Redesigning a minibinder against a VapC family toxin

The target is a type II toxin-antitoxin system VapC family toxin from Gracilinema caldarium.

Target sequence: MIIVLDASAGIEIGLGRENSQRYRETLEKATKIITSDLYKAEVTNVLWKYVKEKLLNKDEALQRLQYCLNLIDEFIDIADNNYESLIESIR

Starting binder sequence: MNVRLEFEAEEVMEEASEEAKELLEKAKNSKSEEEAIKLAIMLQELLKEEFGPDKKSLIIIED

Backbone model:
Amino acid sequence: MIIVLDASAGIEIGLGRENSQRYRETLEKATKIITSDLYKAEVTNVLWKYVKEKLLNKDEALQRLQYCLNLIDEFIDIADNNYESLIESIR
Amino acid sequence: MNVRLEFEAEEVMEEASEEAKELLEKAKNSKSEEEAIKLAIMLQELLKEEFGPDKKSLIIIED
Repeated sequence: MIIVLDASAGIEIGLGRENSQRYRETLEKATKIITSDLYKAEVTNVLWKYVKEKLLNKDEALQRLQYCLNLIDEFIDIADNNYESLIESIR
Repeated sequence: MNVRLEFEAEEVMEEASEEAKELLEKAKNSKSEEEAIKLAIMLQELLKEEFGPDKKSLIIIED
């Protein structure tokens, strides 16, 4: 079983939000957890925003960032694998 | 392949665009794990465009 996890779900887990336990239980069933290479930037942007809003300090944000990144086994480079060609085939 | 959504993305698929529904069907009909994964990522991005960036998504892919 492979799971493709987006940044919003990763952040839910990394911040220990209301649904984090359910999401973690589902991820435990996976043999591999994969996401796009955009995941790192998206998570970083959210955590940086929280530091600016003083909801997290810098050290907490770095700890949460590391946790979010550690959820992922593999990052897929969308631009390098004919992603545009796949989009055009759908249209 | 067996492809299903969970969490908030599952809840919105009935209201999703035909393009989103076609992405899901193509992922289910894909012949490679790599293709199914890429289509799943594309579907997640499209759903964020349609329903907002906060839609939490997990897509499960099984043989």

Every structure and binding effect described here is predicted by computation, not measured.

The first variant changes binder Ile60, which rests against the target's Met1, to Lys. Predicted affinity holds steady, so the starting design remains the running best. Lys60 still meets that methionine, probably through its hydrocarbon stem.

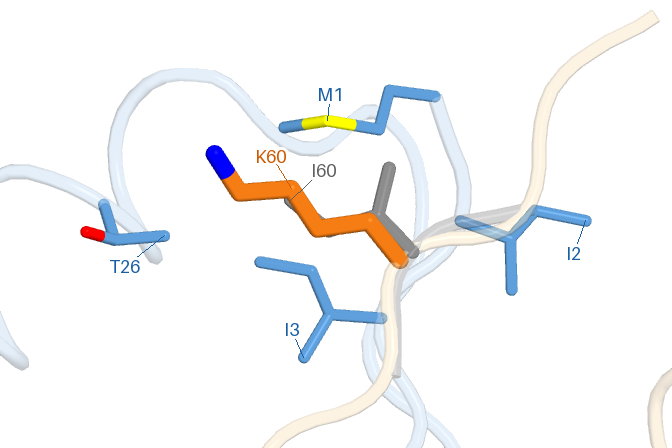
Ile60 to Lys near target Met1, Ile2, Ile3 and Thr26, with the old side chain gray, the new one orange and target residues blue. These views use one predicted model apiece and draw its polar contacts as dashes; some don't hold up in repeat predictions, and the text doesn't count them.

Next come Glu8 to Thr, Ile41 to Leu and Lys56 to Pro. Glu8 has no stable partner, Ile41 touches target Ser36, Ile76 and Ile78, and Lys56 lies against target Ser8, Ala9, Glu12 and Tyr23. The calculation is indifferent, and none is kept. Leu41 adds target Val4 and Thr35 while Pro56 loses target Glu12, so gains and losses may cancel.

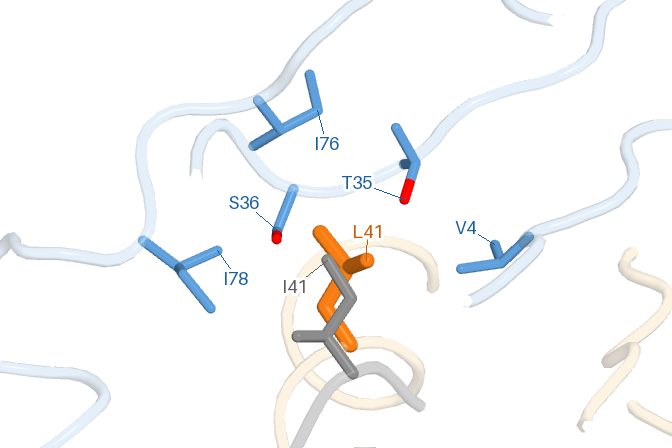
Ile41 to Leu among target Val4, Thr35, Ser36, Ile76 and Ile78.

Another variant combines Glu19 to Ile, Leu39 to Ala and Leu58 to Thr. On the target, Glu19 grazes Arg91, Leu39 meets Ile90, and Leu58 contacts Ile3 and Thr26. Predicted affinity falls. Ile19 reaches target Ile90, but Ala39 loses contact and Thr58 retains only target Ile3. Shrinking two leucines plausibly costs hydrophobic packing.

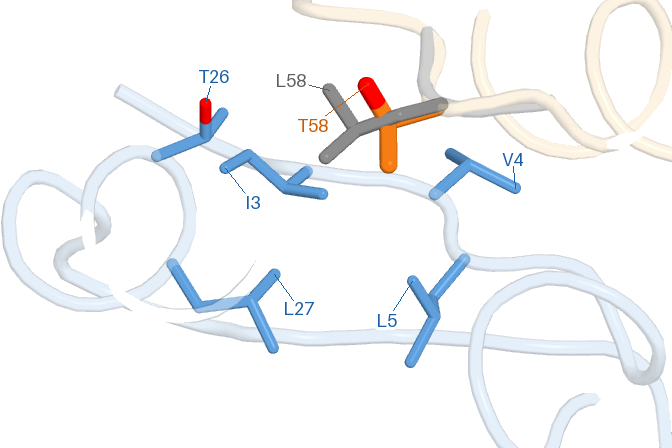
Leu58 to Thr near target Ile3, Leu5, Thr26 and Leu27.

Glu6 to Gln, Leu23 to Ile and Lys56 to Phe follow. Glu6 brushes target Thr26, Leu23 leans on target Ile90, and Lys56 covers the patch around target Ala9. Expected binding is about the same. Phe56 covers that patch too, Gln6 has no lasting contact and Ile23 only skims its partner, suggesting that position 56 does not need a charge.

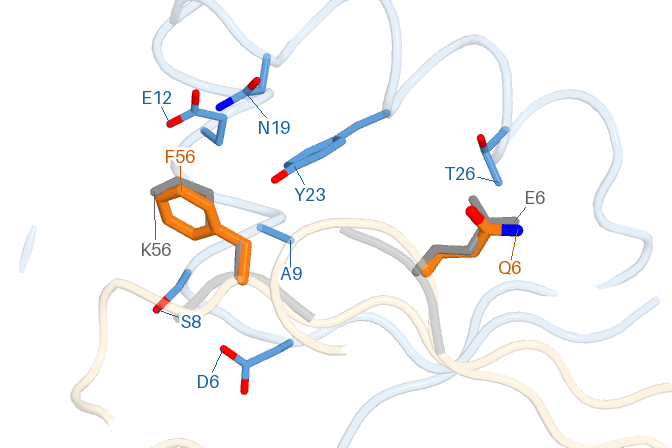
Lys56 to Phe and Glu6 to Gln, with target Ser8, Ala9, Glu12, Tyr23 and Thr26.

Binder Glu22, in the second helix and just within reach of target Ile90, changes to Gln. Predicted affinity hardly moves. The contact stays marginal, which may be why removing the charge matters little.

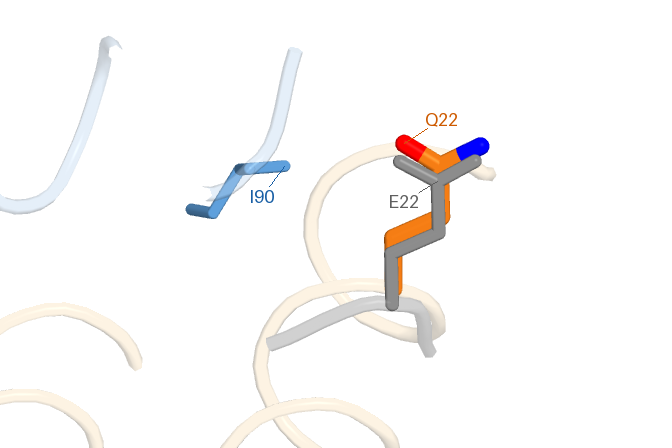
Glu22 to Gln beside target Ile90.

Glu45 to Leu is paired with Ile61 to Val. Glu45 sits near the like-charged target Glu42, and Ile61 shares a backbone hydrogen bond with target Ile2. The calculation shows no preference. Leu45 removes the apparent repulsion but only grazes target Leu38 and Ile78, while Val61 preserves the backbone bond, as suits a good strand former.

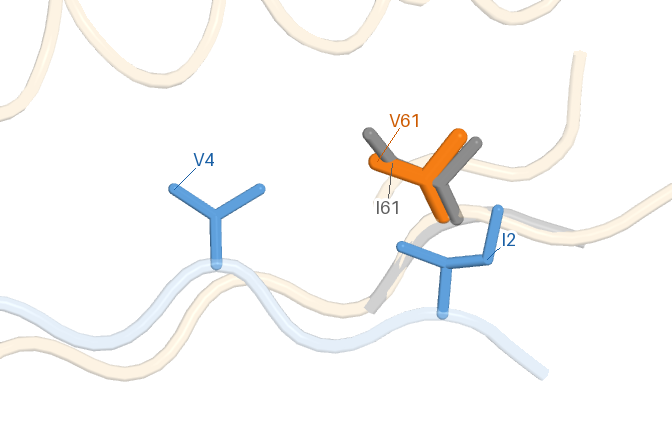
Ile61 to Val beside target Ile2 and Val4.

The next replacement is Glu22 to Leu, again at the fringe of target Ile90. Predicted binding is essentially unchanged, leaving the starting design as the running best. Leu22 finds no steady partner, so its hydrophobic surface probably goes unused.

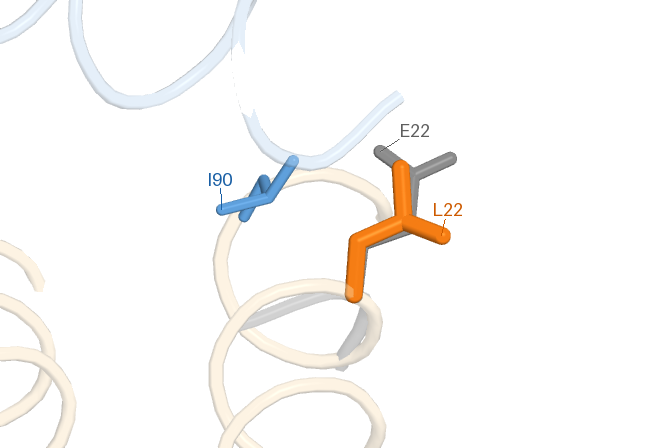
Glu22 to Leu beside target Ile90.

Ile41 to Met now accompanies Lys56 to Pro. Ile41, in the third helix, touches target Ser36, Ile76 and Ile78, while Lys56, in a loop, touches target Ser8, Ala9, Glu12 and Tyr23. Predicted affinity rises, and this variant becomes the running best. Pro56 keeps those partners, Met41 loses target Ile78, and binder Glu8 gains hydrogen bonds to target Asn19 and Tyr23. Proline may stiffen the loop while flexible methionine lets the helix settle. Since Pro56 brought no net gain alongside Thr8 and Leu41, its context seems to matter.

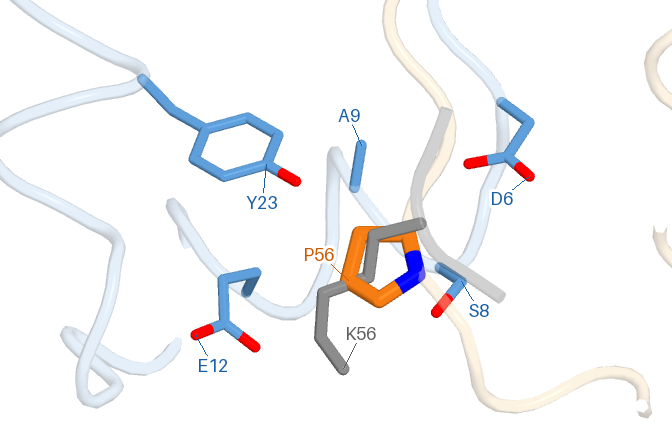
Lys56 to Pro near target Asp6, Ser8, Ala9, Glu12 and Tyr23.

On this background, binder Glu34, which has no consistent target contact, changes to Arg. Computed affinity stays level, and the replacement is dropped. Arg34 only brushes target Asp80, apparently too loosely for a useful salt bridge.

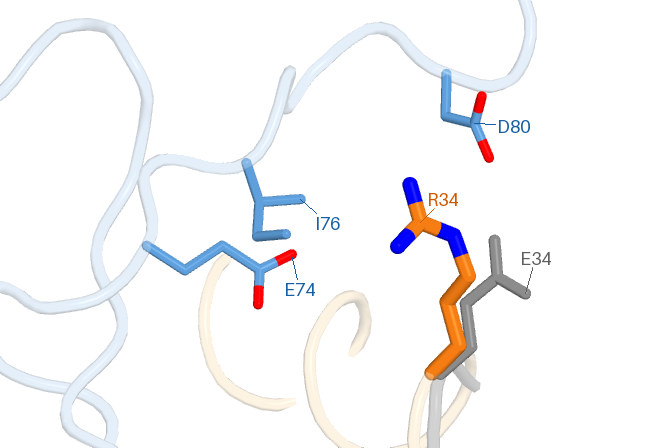
Glu34 to Arg near target Glu74, Ile76 and Asp80.

Glu8 to Ile comes with Met42 to Gln. Glu8 hydrogen bonds to target Asn19 and Tyr23, and Met42 nestles against target Tyr83, Leu86 and Ile87. The variant is predicted to bind far more weakly. Ile8 cannot form those bonds, and polar Gln42 disengages from the hydrophobic patch. Either loss could be responsible.

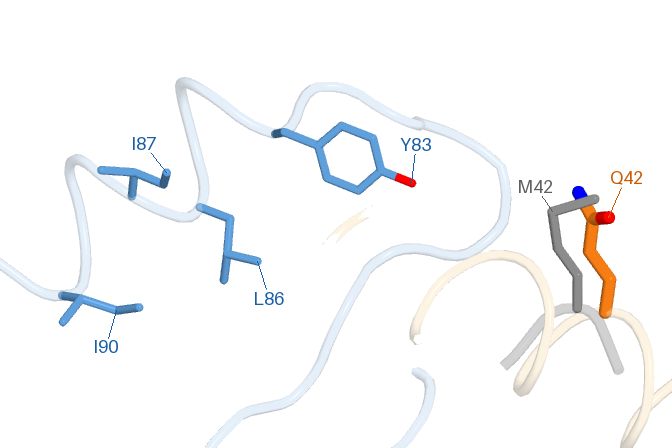
Met42 to Gln near target Tyr83, Leu86, Ile87 and Ile90.

Met41 to Arg, Lys55 to Phe and Ile59 to Trp are tried together. Met41 contacts target Ser36 and Ile76, Lys55 skims target Asp6 and Ser8, and Ile59 pairs its backbone with target Val4. The calculation strongly disfavors the set. Phe55 and Trp59 keep the old contacts, while Arg41 hydrogen bonds to target Ser36 and meets target Val4. A charge in these largely nonpolar surroundings may be costly, though binder Glu8 also loses its hydrogen bonds.

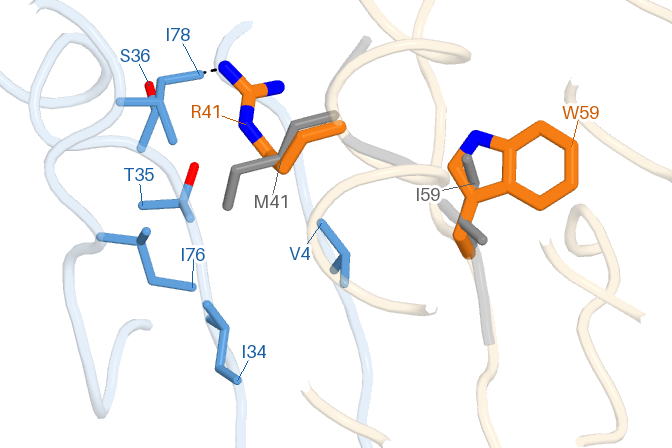
Met41 to Arg and Ile59 to Trp, with target Val4, Ile34, Ser36, Ile76 and Ile78.

Binder Glu6, a loop residue without a steady partner in the running best, changes to Asn. This is expected to enhance affinity and is carried forward. Asn6 hydrogen bonds to target Tyr23. Binder Phe7 loses its packing, while binder Ala40, Leu58 and Ile60 gain contacts with target Val4, Ala9 and Ile3, respectively. The shorter side chain may allow a closer fit along the strand.

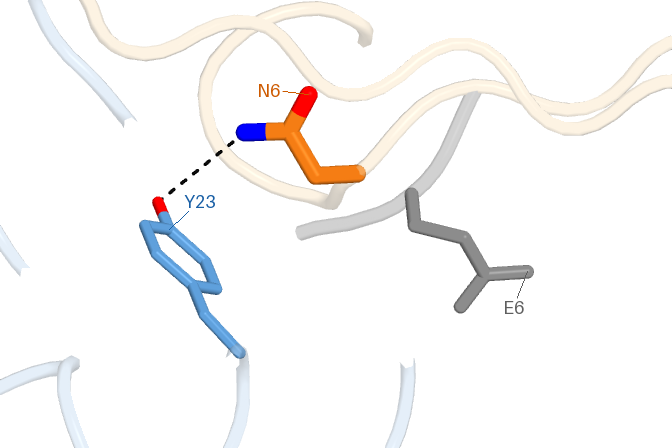
Glu6 to Asn beside target Tyr23.

Ile37 to Val, Asp54 to His and Ser57 to Thr come next. Ile37 touches target Ile2 and Ile34, while the backbones of Asp54 and Ser57 bond to target Ser8 and Asp6, respectively. The variant is predicted to bind more tightly and becomes the running best. Val37 trades target Ile2 for Val4, His54 keeps its backbone bond, and Thr57 adds a side-chain hydrogen bond to target Asp6. That bond or the repacking could help, but no replacement is tested alone.

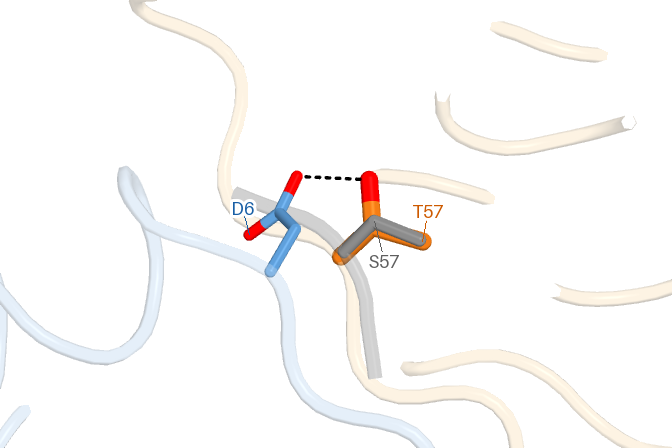
Ser57 to Thr beside target Asp6.

Glu8 to Ile is then combined with Val37 to Ile. Glu8 now forms a salt bridge with target Arg22 and a hydrogen bond with target Tyr23, and Val37 contacts target Val4 and Ile34. Predicted affinity falls sharply. Ile37 returns to target Ile2 and Ile34, while Ile8 merely grazes the tyrosine. Both variants containing Ile8 fare badly, which suggests, without proving, that the glutamate's polar contacts matter.

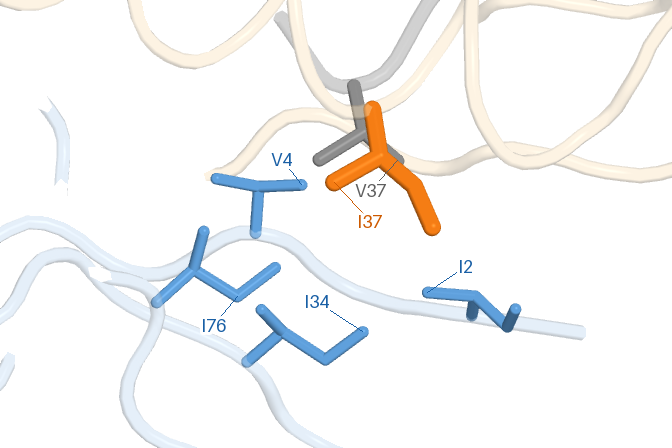
Val37 to Ile among target Ile2, Val4, Ile34 and Ile76.

Asn6 to Asp is paired with Ile61 to Thr. Asn6 hydrogen bonds to target Tyr23, and Ile61 pairs its backbone with target Ile2. The pair is expected to reduce affinity greatly. Both bonds survive and Thr61 adds another to the same partner, so local contacts do not explain the result. Binder Glu8, however, loses target Arg22 and Tyr23, perhaps disturbed by the new negative charge nearby.

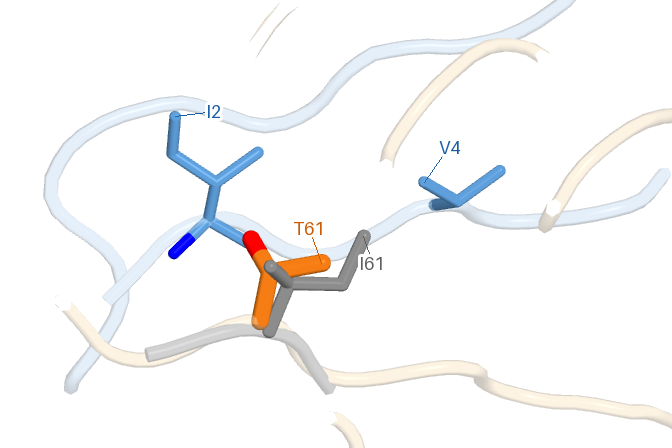
Ile61 to Thr beside target Ile2 and Val4.

Another variant carries Glu33 to Asp, Gln44 to Ala and Lys55 to Leu. Glu33 rests on target Ile2, Gln44 bonds to the backbone of target Val4, and Lys55 brushes target Asp6 and Ser8. Predicted affinity is little changed, and the running best stands. Asp33 and Leu55 keep similar contacts while Ala44 loses the bond, which may be dispensable or offset by new packing elsewhere.

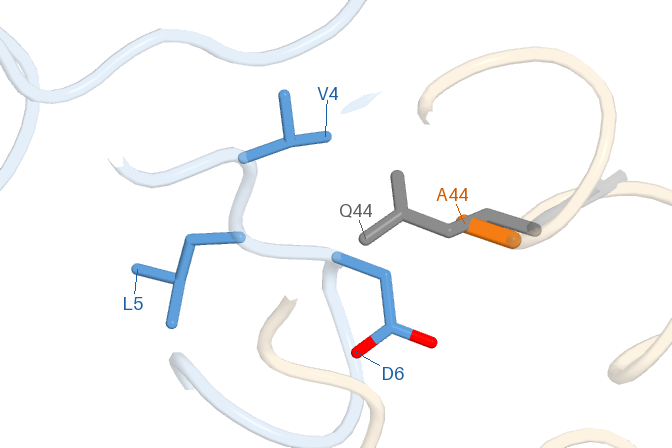
Gln44 to Ala near target Val4, Leu5 and Asp6.

The best design overall carries Glu6 to Asn, Ile37 to Val, Ile41 to Met, Asp54 to His, Lys56 to Pro and Ser57 to Thr. It is predicted to bind far more tightly than the starting design, with a confidently modelled interface.

Final binder sequence: MNVRLNFEAEEVMEEASEEAKELLEKAKNSKSEEEAVKLAMMLQELLKEEFGPHKPTLIIIED

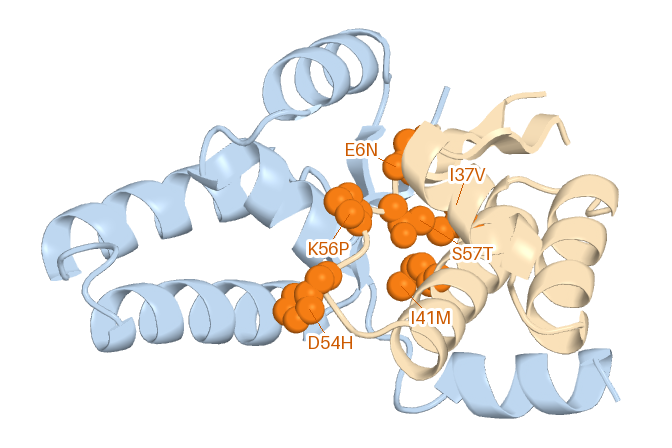
The final complex, with the target pale blue, the binder pale orange and side chains that differ from the start as orange spheres.

The predictions favor a binder whose backbone at positions 57, 59 and 61 pairs with target Asp6, Val4 and Ile2, with Pro56 and Thr57 leading into the strand and a sizeable hydrophobic residue, Leu58, covering the surface around target Ile3 and Thr26. Along the binder's third helix they favor nonpolar side chains: Val37 against target Val4 and Ile34, Met41 against target Ser36 and Ile76, and Met42 against target Tyr83 and Leu86. Near target Arg22 and Tyr23 they favor polar partners, a neutral Asn6 and an acidic Glu8.

The replacements to avoid, each judged only in combination, are Ile at binder position 8, Asp at 6, Arg at 41, Gln at 42, Ala at 39 and Thr at 58 or 61. Changes at the peripheral binder positions 22 and 34 bring no predicted gain.